# A nanobody against an archaeal DUF3795 protein

The target, a DUF3795 domain-containing protein from a Candidatus Bathyarchaeota archaeon: MQVPGACGIICSECEAFKATKANDTEKLAELAKSWGNTENPLTAEDMRCNGCMSEIVFKNALNCGVRGCAKEHKVSHCGECSEFACQKLNDLWKGYKLNPSDMMKNLDKAQ

The starting nanobody (VHH): QVQLQESGGGLVQAGGSLRLSCAASGSTGTYLYFDWDRQAPGKQRELVATINMPGIIRYADSVKGRFTISRDNAKNTVYLQMNSLKPEDTAVYYCNAGVGDHPEDFEDYWGQGTQVTVSS

Predicted starting complex, target first:
Amino acid sequence: MQVPGACGIICSECEAFKATKANDTEKLAELAKSWGNTENPLTAEDMRCNGCMSEIVFKNALNCGVRGCAKEHKVSHCGECSEFACQKLNDLWKGYKLNPSDMMKNLDKAQ
Amino acid sequence: QVQLQESGGGLVQAGGSLRLSCAASGSTGTYLYFDWDRQAPGKQRELVATINMPGIIRYADSVKGRFTISRDNAKNTVYLQMNSLKPEDTAVYYCNAGVGDHPEDFEDYWGQGTQVTVSS
């Protein structure tokens, strides 16, 4: 079974997750350039991620509202939340251009 | 303020190729996604391809296997490689980007568009 993040992105399929597990520092540096930019740079260490709900996460995930809410409610992902699919989650899906039906499937909320 | 500048459009024969570029500048946050959308005369604008910050790519069914979206983040530039072009690909192609530190709170920006015309 693949490991969903709080929002339904499958963390085990994420390039940063895979590079972290492989300890591939060259790939982490490449991802930092890809995910960051010259105006908002990232380092290879910023990219390290053991999964969105773990202790070692991509730098921007530290302040992700969906992740924070999931941790506060002590759920493994939003599919376990009685307020599923709240506005915060829907806004995140929009911001990443994610298909809500796919995300719902990943969170065990098939339509 | 974010500015998106498309280039690479033009007139091409059916079966030919074009490469569109979208150069982005002026961001105060991260680029959460880049889209290519298109609008043909008399039709609604449609999503052609998207690439987001984690690297998830999606294509419209009508372009799968023919178009490829890619990104050069050192230049803040997104490309759309269009191969095996058909007359029905004729449209104005727009670059669109979402900007923010987190996907639940972003602003989206649009380029001016670049014309692609595919003759038979």
């Amino acid at each position: 079974m693949q490991v969903p993040g709080a929002c339904g992105i499958i963390c085990s399929e994420c390039e940063a997750f895979k590079a972290t597990k492989a300890n591939d520092t060259e790939k982490l540096a490449e991802l930092a350039k890809s995910w960051g930019n010259t105006e908002n740079p990232l380092t290879a260490e910023d990219m390290r991620c053991n999964g969105c709900m773990s202790e070692i996460v991509f730098k921007n995930a530290l302040n992700c509202g969906v992740r924070g809410c999931a941790k506060e409610h002590k759920v493994s992902h939003c599919g376990e939340c009685s307020e599923f699919a709240c506005q915060k989650l829907n806004d995140l899906w929009k911001g990443y251009k994610l298909n809500p039906s796919d995300m719902m499937k990943n969170l065990d909320k098939a339509q | 303020q974010v500015q998106l500048q498309e280039s690479g459009g033009g007139l091409v024969q059916a079966g030919g190729s074009l490469r569109l570029s979208c150069a982005a500048s002026g961001s105060t946050g991260t680029y959460l996604y880049f889209d290519w959308d298109r609008q043909a005369p008399g039709k609604q604008r449609e999503l052609v391809a998207t690439i987001n910050m984690p690297g998830i790519i999606r294509y419209a069914d009508s372009v799968k296997g023919r178009f490829t979206i890619s990104r050069d983040n050192a230049k803040n530039t997104v490309y759309l490689q269009m191969n095996s072009l058909k007359p029905e690909d004729t449209a104005v192609y727009y670059c669109n980007a979402g900007v923010g530190d987190h996907p639940e709170d972003f602003e989206d920006y649009w380029g001016q568009g670049t014309q692609v015309t595919v003759s038979s």

The site combines helices bearing the target's Trp35 and Asp91 through Tyr96 with loops containing Ile9, Cys14, Asn37 and Lys97 through Asn99. At the outset, the binder's CDR1 lies against Gly95, Tyr96 and Lys97, CDR2 reaches Trp35, Tyr96 and Asn99, and CDR3 rests along the Asp91 helix. Numbering is sequential along each chain, with no antibody scheme, and mutations always refer to the binder. All structures and effects here come from prediction and may differ from real binding.

## CDR1 and the Asn37 loop

For S27K/L32V/I56E, the model predicts impaired binding. The variant has no reliable pose, so contacts cannot explain this. Of the original binder residues, only Leu32 is well engaged, against the target's Tyr96; Ser27 and Ile56 merely graze Glu39 and Leu98. The starting design stays.

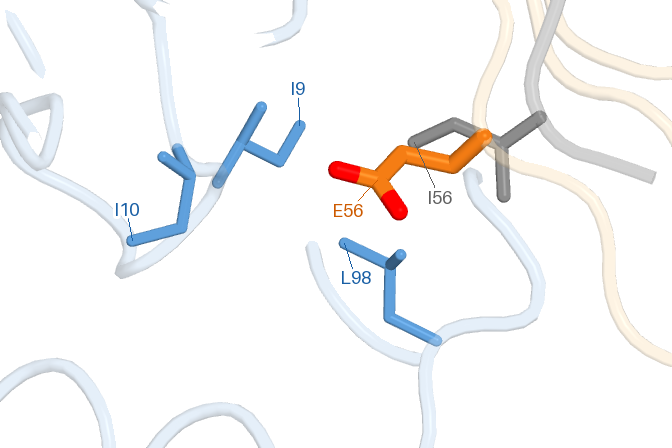
I56E near target Ile9, Ile10 and Leu98, with the old side chain gray, the new one orange and target residues blue. Only one of the repeated predictions is pictured each time, with dashes for its possible hydrogen bonds; the text counts only contacts that most of the models share.

Where G29N is made, predicted affinity climbs. The new asparagine only brushes the target's Gly36 and Asn37, but its neighbors settle in: binder Thr28 packs against Thr38, and Thr30 hydrogen-bonds to the backbone of Trp35 and Gly36. Replacing a flexible glycine may steady CDR1, outweighing contacts lost with target Phe58 and Gly65. This becomes the best design so far.

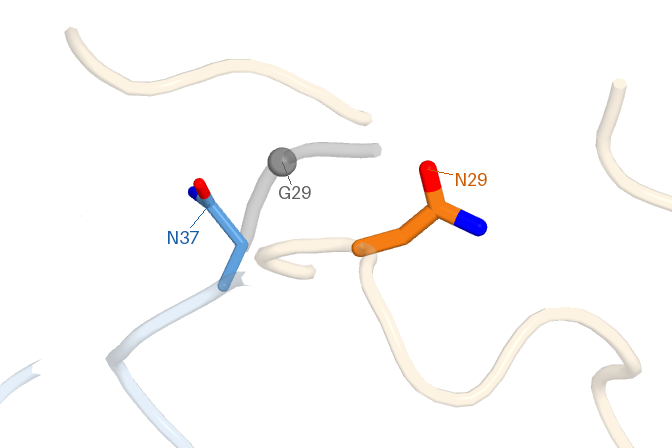
G29N beside target Asn37, with the old binder laid onto the new pose.

In the D101N variant, modelled recognition is about equal to that of the best design so far. In CDR3, Asp101 hydrogen-bonds to the target's Asn37 and Asn40, and the amide keeps only the Asn37 bond. The negative charge seems dispensable, but the mutation is not adopted here.

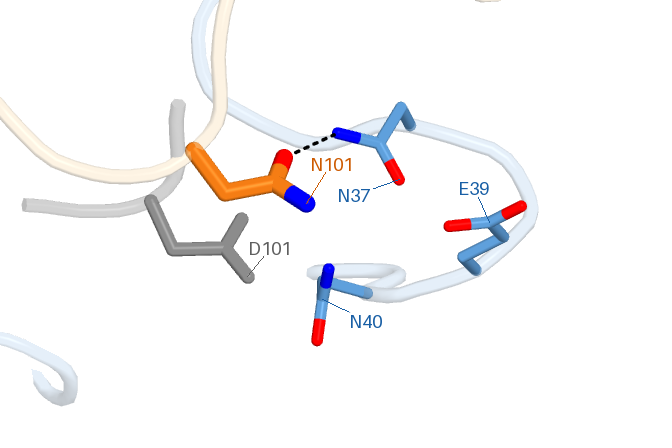
D101N with target Asn37, Glu39 and Asn40.

## Around Tyr96 and Lys97

The T28E/Y33S/R58I variant is expected to bind less avidly than the best design so far, and is dropped. Ser33 gives up the tyrosine's packing on target Gly95 but hydrogen-bonds to Lys97, which also gains a salt bridge from binder Asp108. Against that, Ile58 cannot make the arginine's hydrogen bond to the Lys97 backbone, Glu28 loses the packing on Thr38, and binder Thr30 releases the target backbone. The cost cannot be assigned to one mutation.

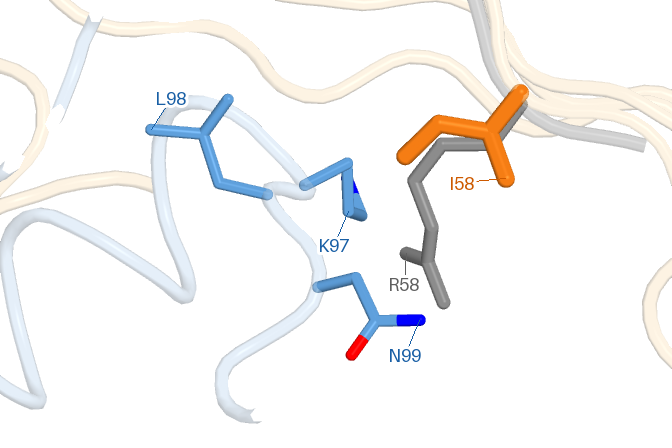
R58I with target Lys97, Leu98 and Asn99.

If T28L/N52T/D101K goes ahead, the best design so far remains by far the better predicted binder. No dependable pose emerges. The binder's Asn52 normally packs on target Tyr96 and hydrogen-bonds to its backbone, which a shorter threonine might not reach, though Thr28 and Asp101 also have contacts to lose.

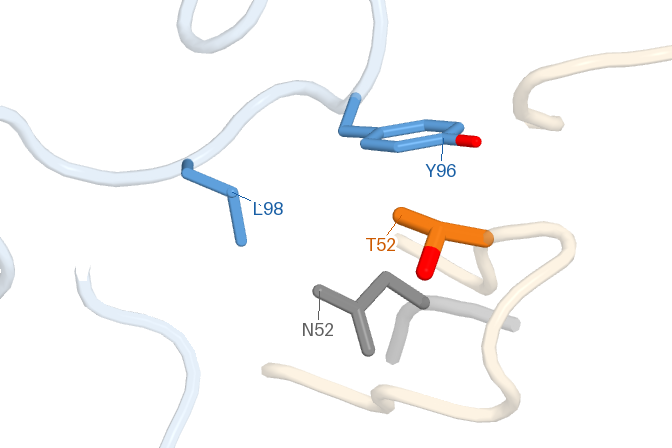
N52T with target Tyr96 and Leu98.

## CDR2 and the Trp35 patch

Model output for T50S/P54S/D101S points to greatly impaired binding. In the binder, Pro54 packs on target Cys14 and Tyr96 and shares a backbone hydrogen bond with Glu15, whereas Ser54 keeps none of this and rests on Trp35. Ser50 hardly reaches Lys97, and Ser101 lets go of Asn37 and Asn40. Smaller side chains appear to thin the interface throughout, and the variant is discarded.

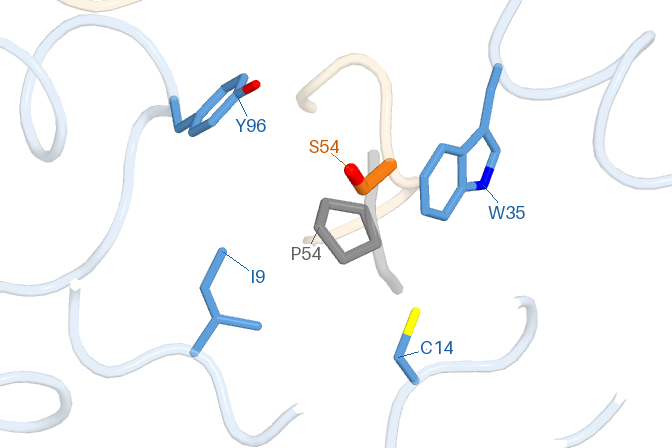
P54S with target Ile9, Cys14, Trp35 and Tyr96.

With N52D/G55A/I56Y, computed affinity falls steeply, and the model cannot place the binder with confidence. Asp52 would lack the amide that can donate a hydrogen bond to the target's Tyr96 backbone. Ala55 could strain the CDR2 turn, and Tyr56 might crowd Ile9 and Leu98, where the isoleucine packs. These remain conjectures, and the G29N design stays.

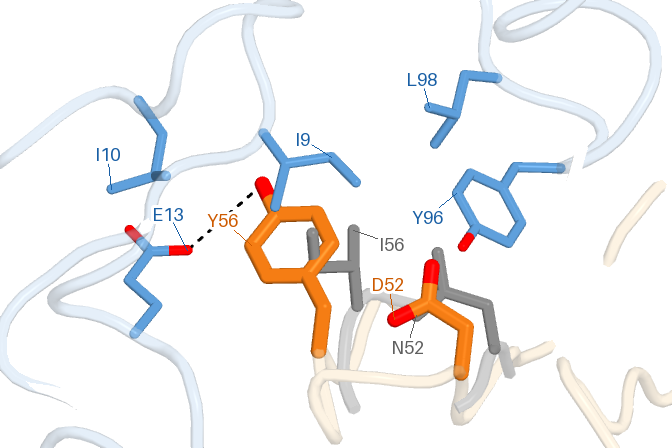
I56Y and N52D with target Ile9, Ile10, Glu13, Tyr96 and Leu98.

In the N29K/P54F/D101N variant, predicted recognition improves over the best design so far. Phe54 keeps the proline's contacts with target Cys14, Tyr96 and Glu15 and extends to Ile9 and Trp35, as though filling a hydrophobic pocket. Lys29 now packs on Glu39, and Asn101 hydrogen-bonds to Asn37 and Glu39. The phenylalanine is an attractive explanation, especially as D101N alone changed little, but it is not separated from N29K. All three are carried forward.

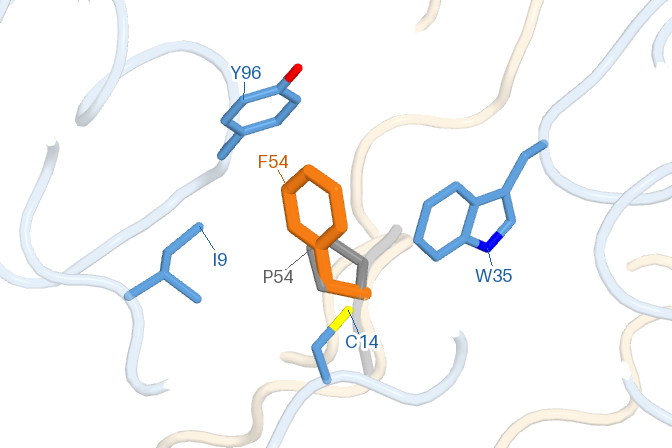
P54F with target Ile9, Cys14, Trp35 and Tyr96.

## Lys97 and the Asp91 helix

The Y33S/D35I/E104R variant is predicted to bind more avidly than the best design so far. Ser33 again hydrogen-bonds to the target's Lys97. Ile35 surrenders the aspartate's salt bridge but still packs on that lysine, whose long aliphatic stem suits a hydrophobic neighbor, and binder Asp108 supplies a salt bridge instead.

In CDR3, Arg104 replaces a glutamate that only skirted target Asp91 and pairs with that residue, despite the like charge of Lys88 nearby. Binder Leu32 also regains its packing on Tyr96. The credit is shared, and this becomes the best design so far.

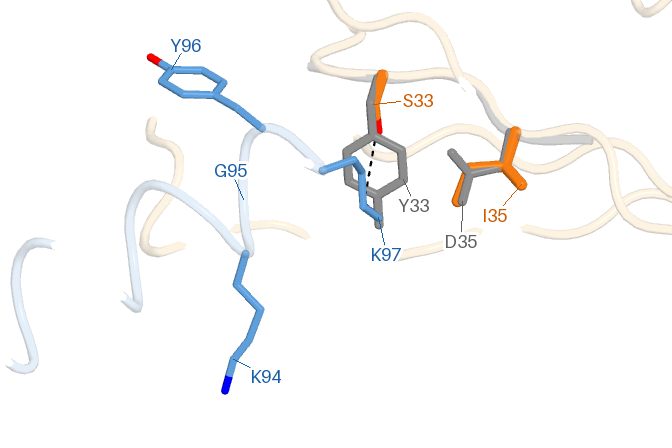
Y33S and D35I with target Lys94, Gly95, Tyr96 and Lys97.

If R58P is made, the best design so far is expected to remain much the stronger binder. The arginine's packing on target Asn99 disappears, binder Asn52 loses its bond to the Tyr96 backbone, and Ile56 leaves Leu98. Such spreading damage from a lone mutation suggests that proline distorts the strand supporting CDR2.

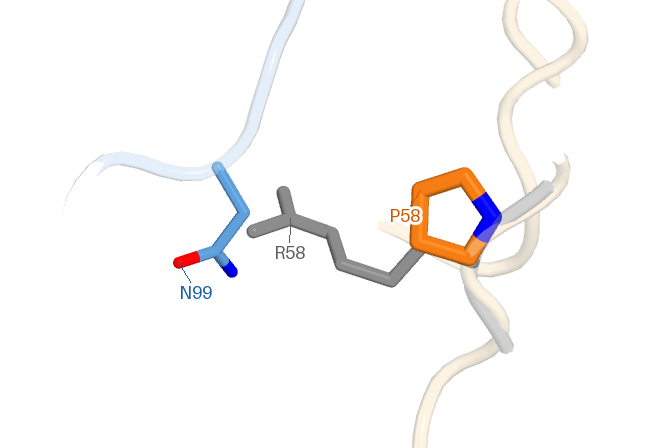
R58P beside target Asn99.

## The hydrophobic contacts around Tyr96

For L32Q/F54W/F106L, the model forecasts severely impaired binding. Trp54 still packs on the target's Ile9, Trp35 and Tyr96 but loses Cys14 and the Glu15 backbone bond, perhaps because the larger ring seats differently. Polar Gln32 withdraws from Tyr96, and Leu106 gives up the phenylalanine's packing on Lys94 and Gly95. Any of these could contribute, and none is kept.

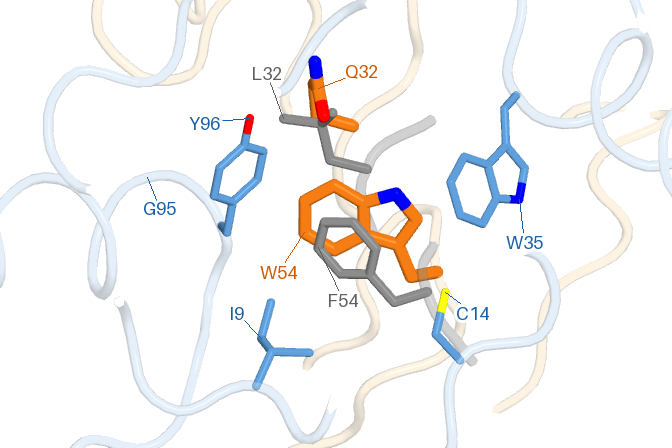
F54W and L32Q with target Ile9, Cys14, Trp35, Gly95 and Tyr96.

Where F54V/G55Y/P103L is introduced, predicted affinity drops sharply. The pose shifts, leaving Val54 on target Trp35 alone and Tyr55 just grazing Ser34. Leu103 keeps the proline's contacts with Leu92 and Tyr96 but trades Gly95 for Cys64. Valine is probably too small to span the pocket, though the added bulk elsewhere could also displace the binder. The variant is set aside.

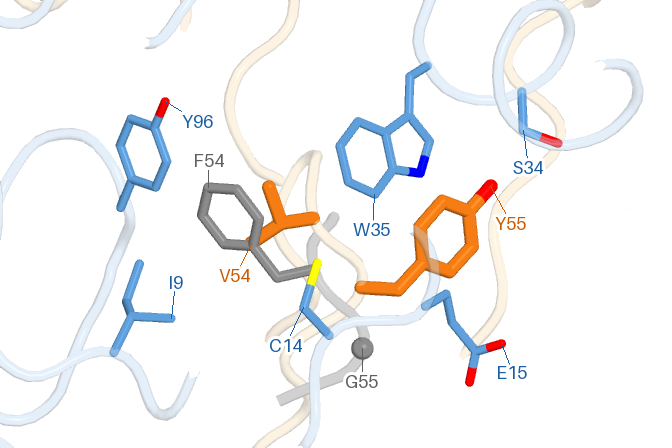
F54V and G55Y with target Ile9, Cys14, Glu15, Ser34, Trp35 and Tyr96.

In the I35H/F54T/G98L variant, modelled recognition is far poorer than in the best design so far. There is no trustworthy pose to inspect. A small, polar Thr54 would be a poor substitute for the ring, but binder positions 35 and 98, both near target Lys97, change too, so the cause is unresolved.

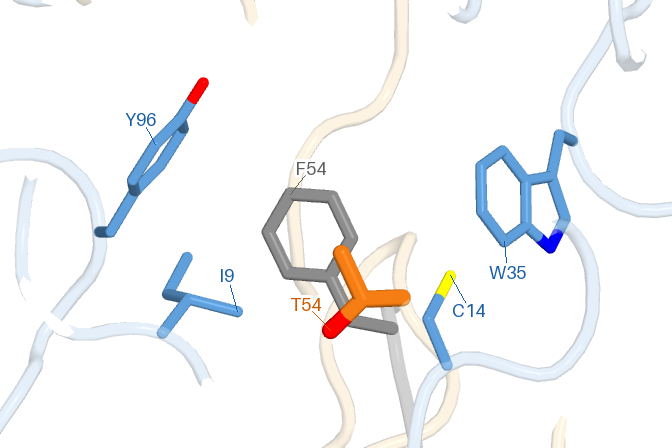
F54T with target Ile9, Cys14, Trp35 and Tyr96.

## CDR1 and CDR3 beside Asn37 and Lys97

The T28V/K29R/I35K variant is predicted to bind about as well as the best design so far, and does not replace it. By now binder positions 28 and 29 only skim the target's Asn37, with either pair of side chains. Lys35 packs on Lys97 as the isoleucine does, despite the like charge, suggesting that its hydrocarbon stem is enough.

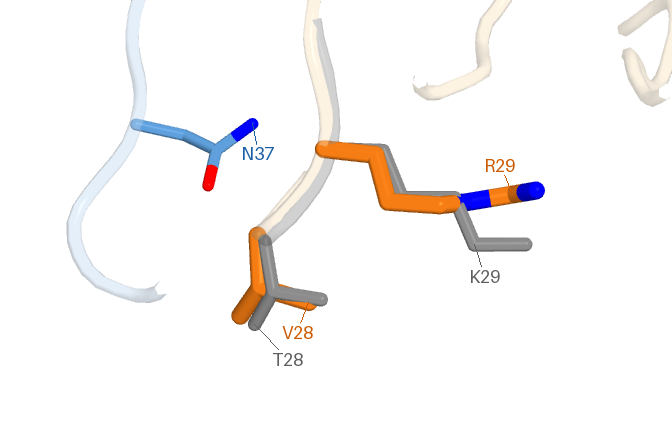
T28V and K29R beside target Asn37.

Should G98D/N101T/R104H go ahead, the best design so far is expected to outperform it by a wide margin. Asp98 does form a salt bridge with target Lys97, but binder Ser33 loses its hold on that lysine and Leu32 leaves Tyr96. Thr101 drops the Asn37 hydrogen bond, and His104 packs on Asp91 and Leu92 without the arginine's salt bridge. Neither the new ion pair nor extra contacts from binder Thr28 appear to compensate.

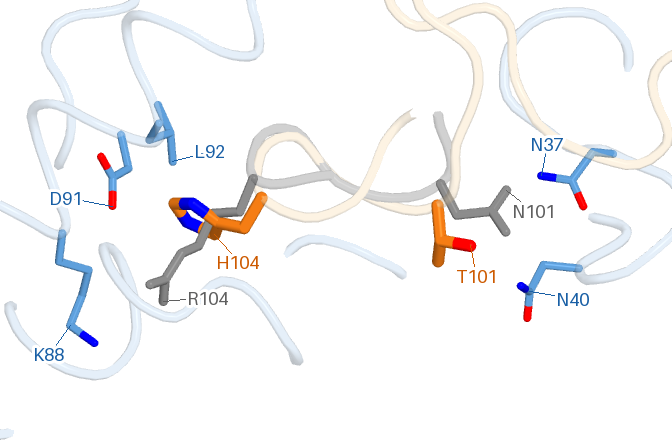
R104H and N101T with target Asn37, Asn40, Lys88, Asp91 and Leu92.

Model output for K29I/R58D/N101H predicts much weaker binding, and the variant is not kept. Its placement is too uncertain to give an explanation. The mutations replace the binder residues that pack on target Asn99 and hydrogen-bond to Asn37, while removing positive charge at positions 29 and 58.

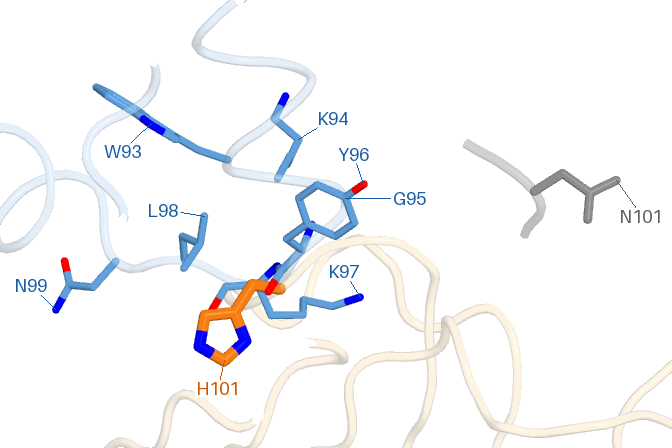
N101H with the target stretch from Trp93 to Asn99, the variant laid onto the earlier design's pose.

With S33E, computed affinity falls a long way. A glutamate beside the target's Lys97 might seem a natural partner, yet it only packs there, forming no salt bridge and losing the serine's hydrogen bond. Binder Leu32 also comes off Tyr96. The longer, charged side chain seems to fit badly here, so Ser33 stays.

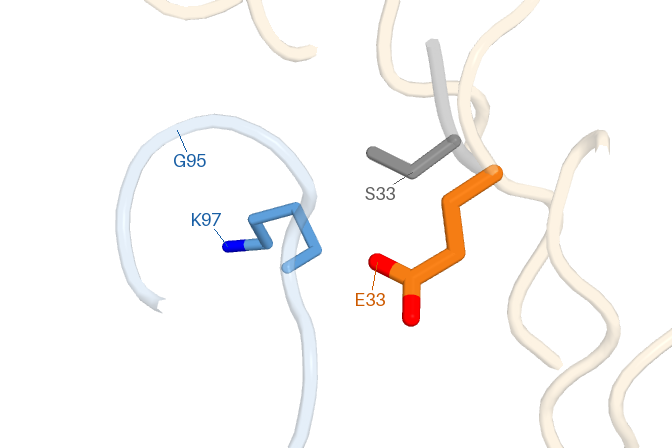
S33E with target Gly95 and Lys97.

## CDR2 from Asn99 to Trp35

In the R58Q variant, predicted recognition matches that of the best design so far. Glutamine preserves the packing on target Asn99 and adds a hydrogen bond to it, with no evident benefit. Positive charge thus seems unnecessary here, although Arg58 is retained.

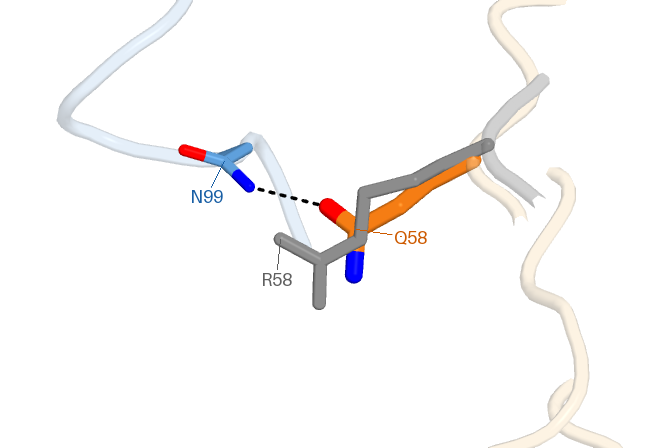
R58Q beside target Asn99.

The F54P/R58I/F106W variant is predicted to bind less avidly than the best design so far. The restored proline keeps the backbone bond to target Glu15 and packs on Trp35 and Tyr96, but misses Ile9 and Cys14. Ile58 lies against Leu98 and Asn99, Trp106 covers the same residues as the phenylalanine, and binder Leu32 slips off Tyr96. A less completely filled pocket is a plausible cause, though not an isolated one.

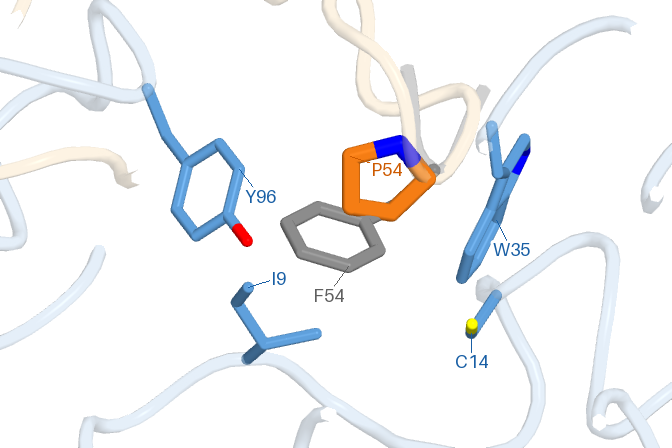
F54P with target Ile9, Cys14, Trp35 and Tyr96.

## What the target wants

The best design overall comes from the Y33S/D35I/E104R step and differs from the start by G29K/Y33S/D35I/P54F/D101N/E104R. It has a confidently modelled interface and is predicted to bind far better than the starting nanobody.

Its sequence: QVQLQESGGGLVQAGGSLRLSCAASGSTKTYLSFIWDRQAPGKQRELVATINMFGIIRYADSVKGRFTISRDNAKNTVYLQMNSLKPEDTAVYYCNAGVGNHPRDFEDYWGQGTQVTVSS

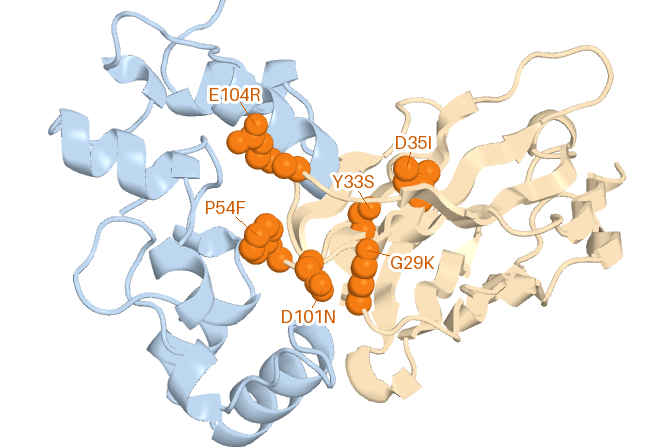
The final complex, with the target pale blue, the binder pale orange and side chains that differ from the start as orange spheres.

The predictions favor a hydrophobic center around the target's Trp35 and Tyr96, covered by binder Leu32, Met53, Phe54 and Pro103, with Ile56 and Phe106 at its flanks. Phenylalanine at 54 gives the fullest coverage, reaching Ile9 and Cys14 while keeping the Glu15 backbone bond. Variants with smaller residues or tryptophan there fare worse, although all carry other mutations.

Around that center, the modelled interface favors neutral hydrogen-bonding side chains: binder Thr30 and Asn101 toward Asn37, Asn52 toward the Tyr96 backbone, and framework Asn73 toward Glu30 and Ser34. Target Lys97 is well served by a small, polar Ser33, an aliphatic stretch at 35 and a salt bridge from Asp108, while Asp91 pairs with Arg104. Position 58 accepts arginine or glutamine, and position 29 seems to prefer a side chain to glycine, with some latitude in which.

The clearest things to avoid, each predicted to be very costly alone, are proline at 58 and glutamate at 33. More generally, the predictions give no support to adding acids near Lys97 at the expense of the packing and hydrogen bonds already there.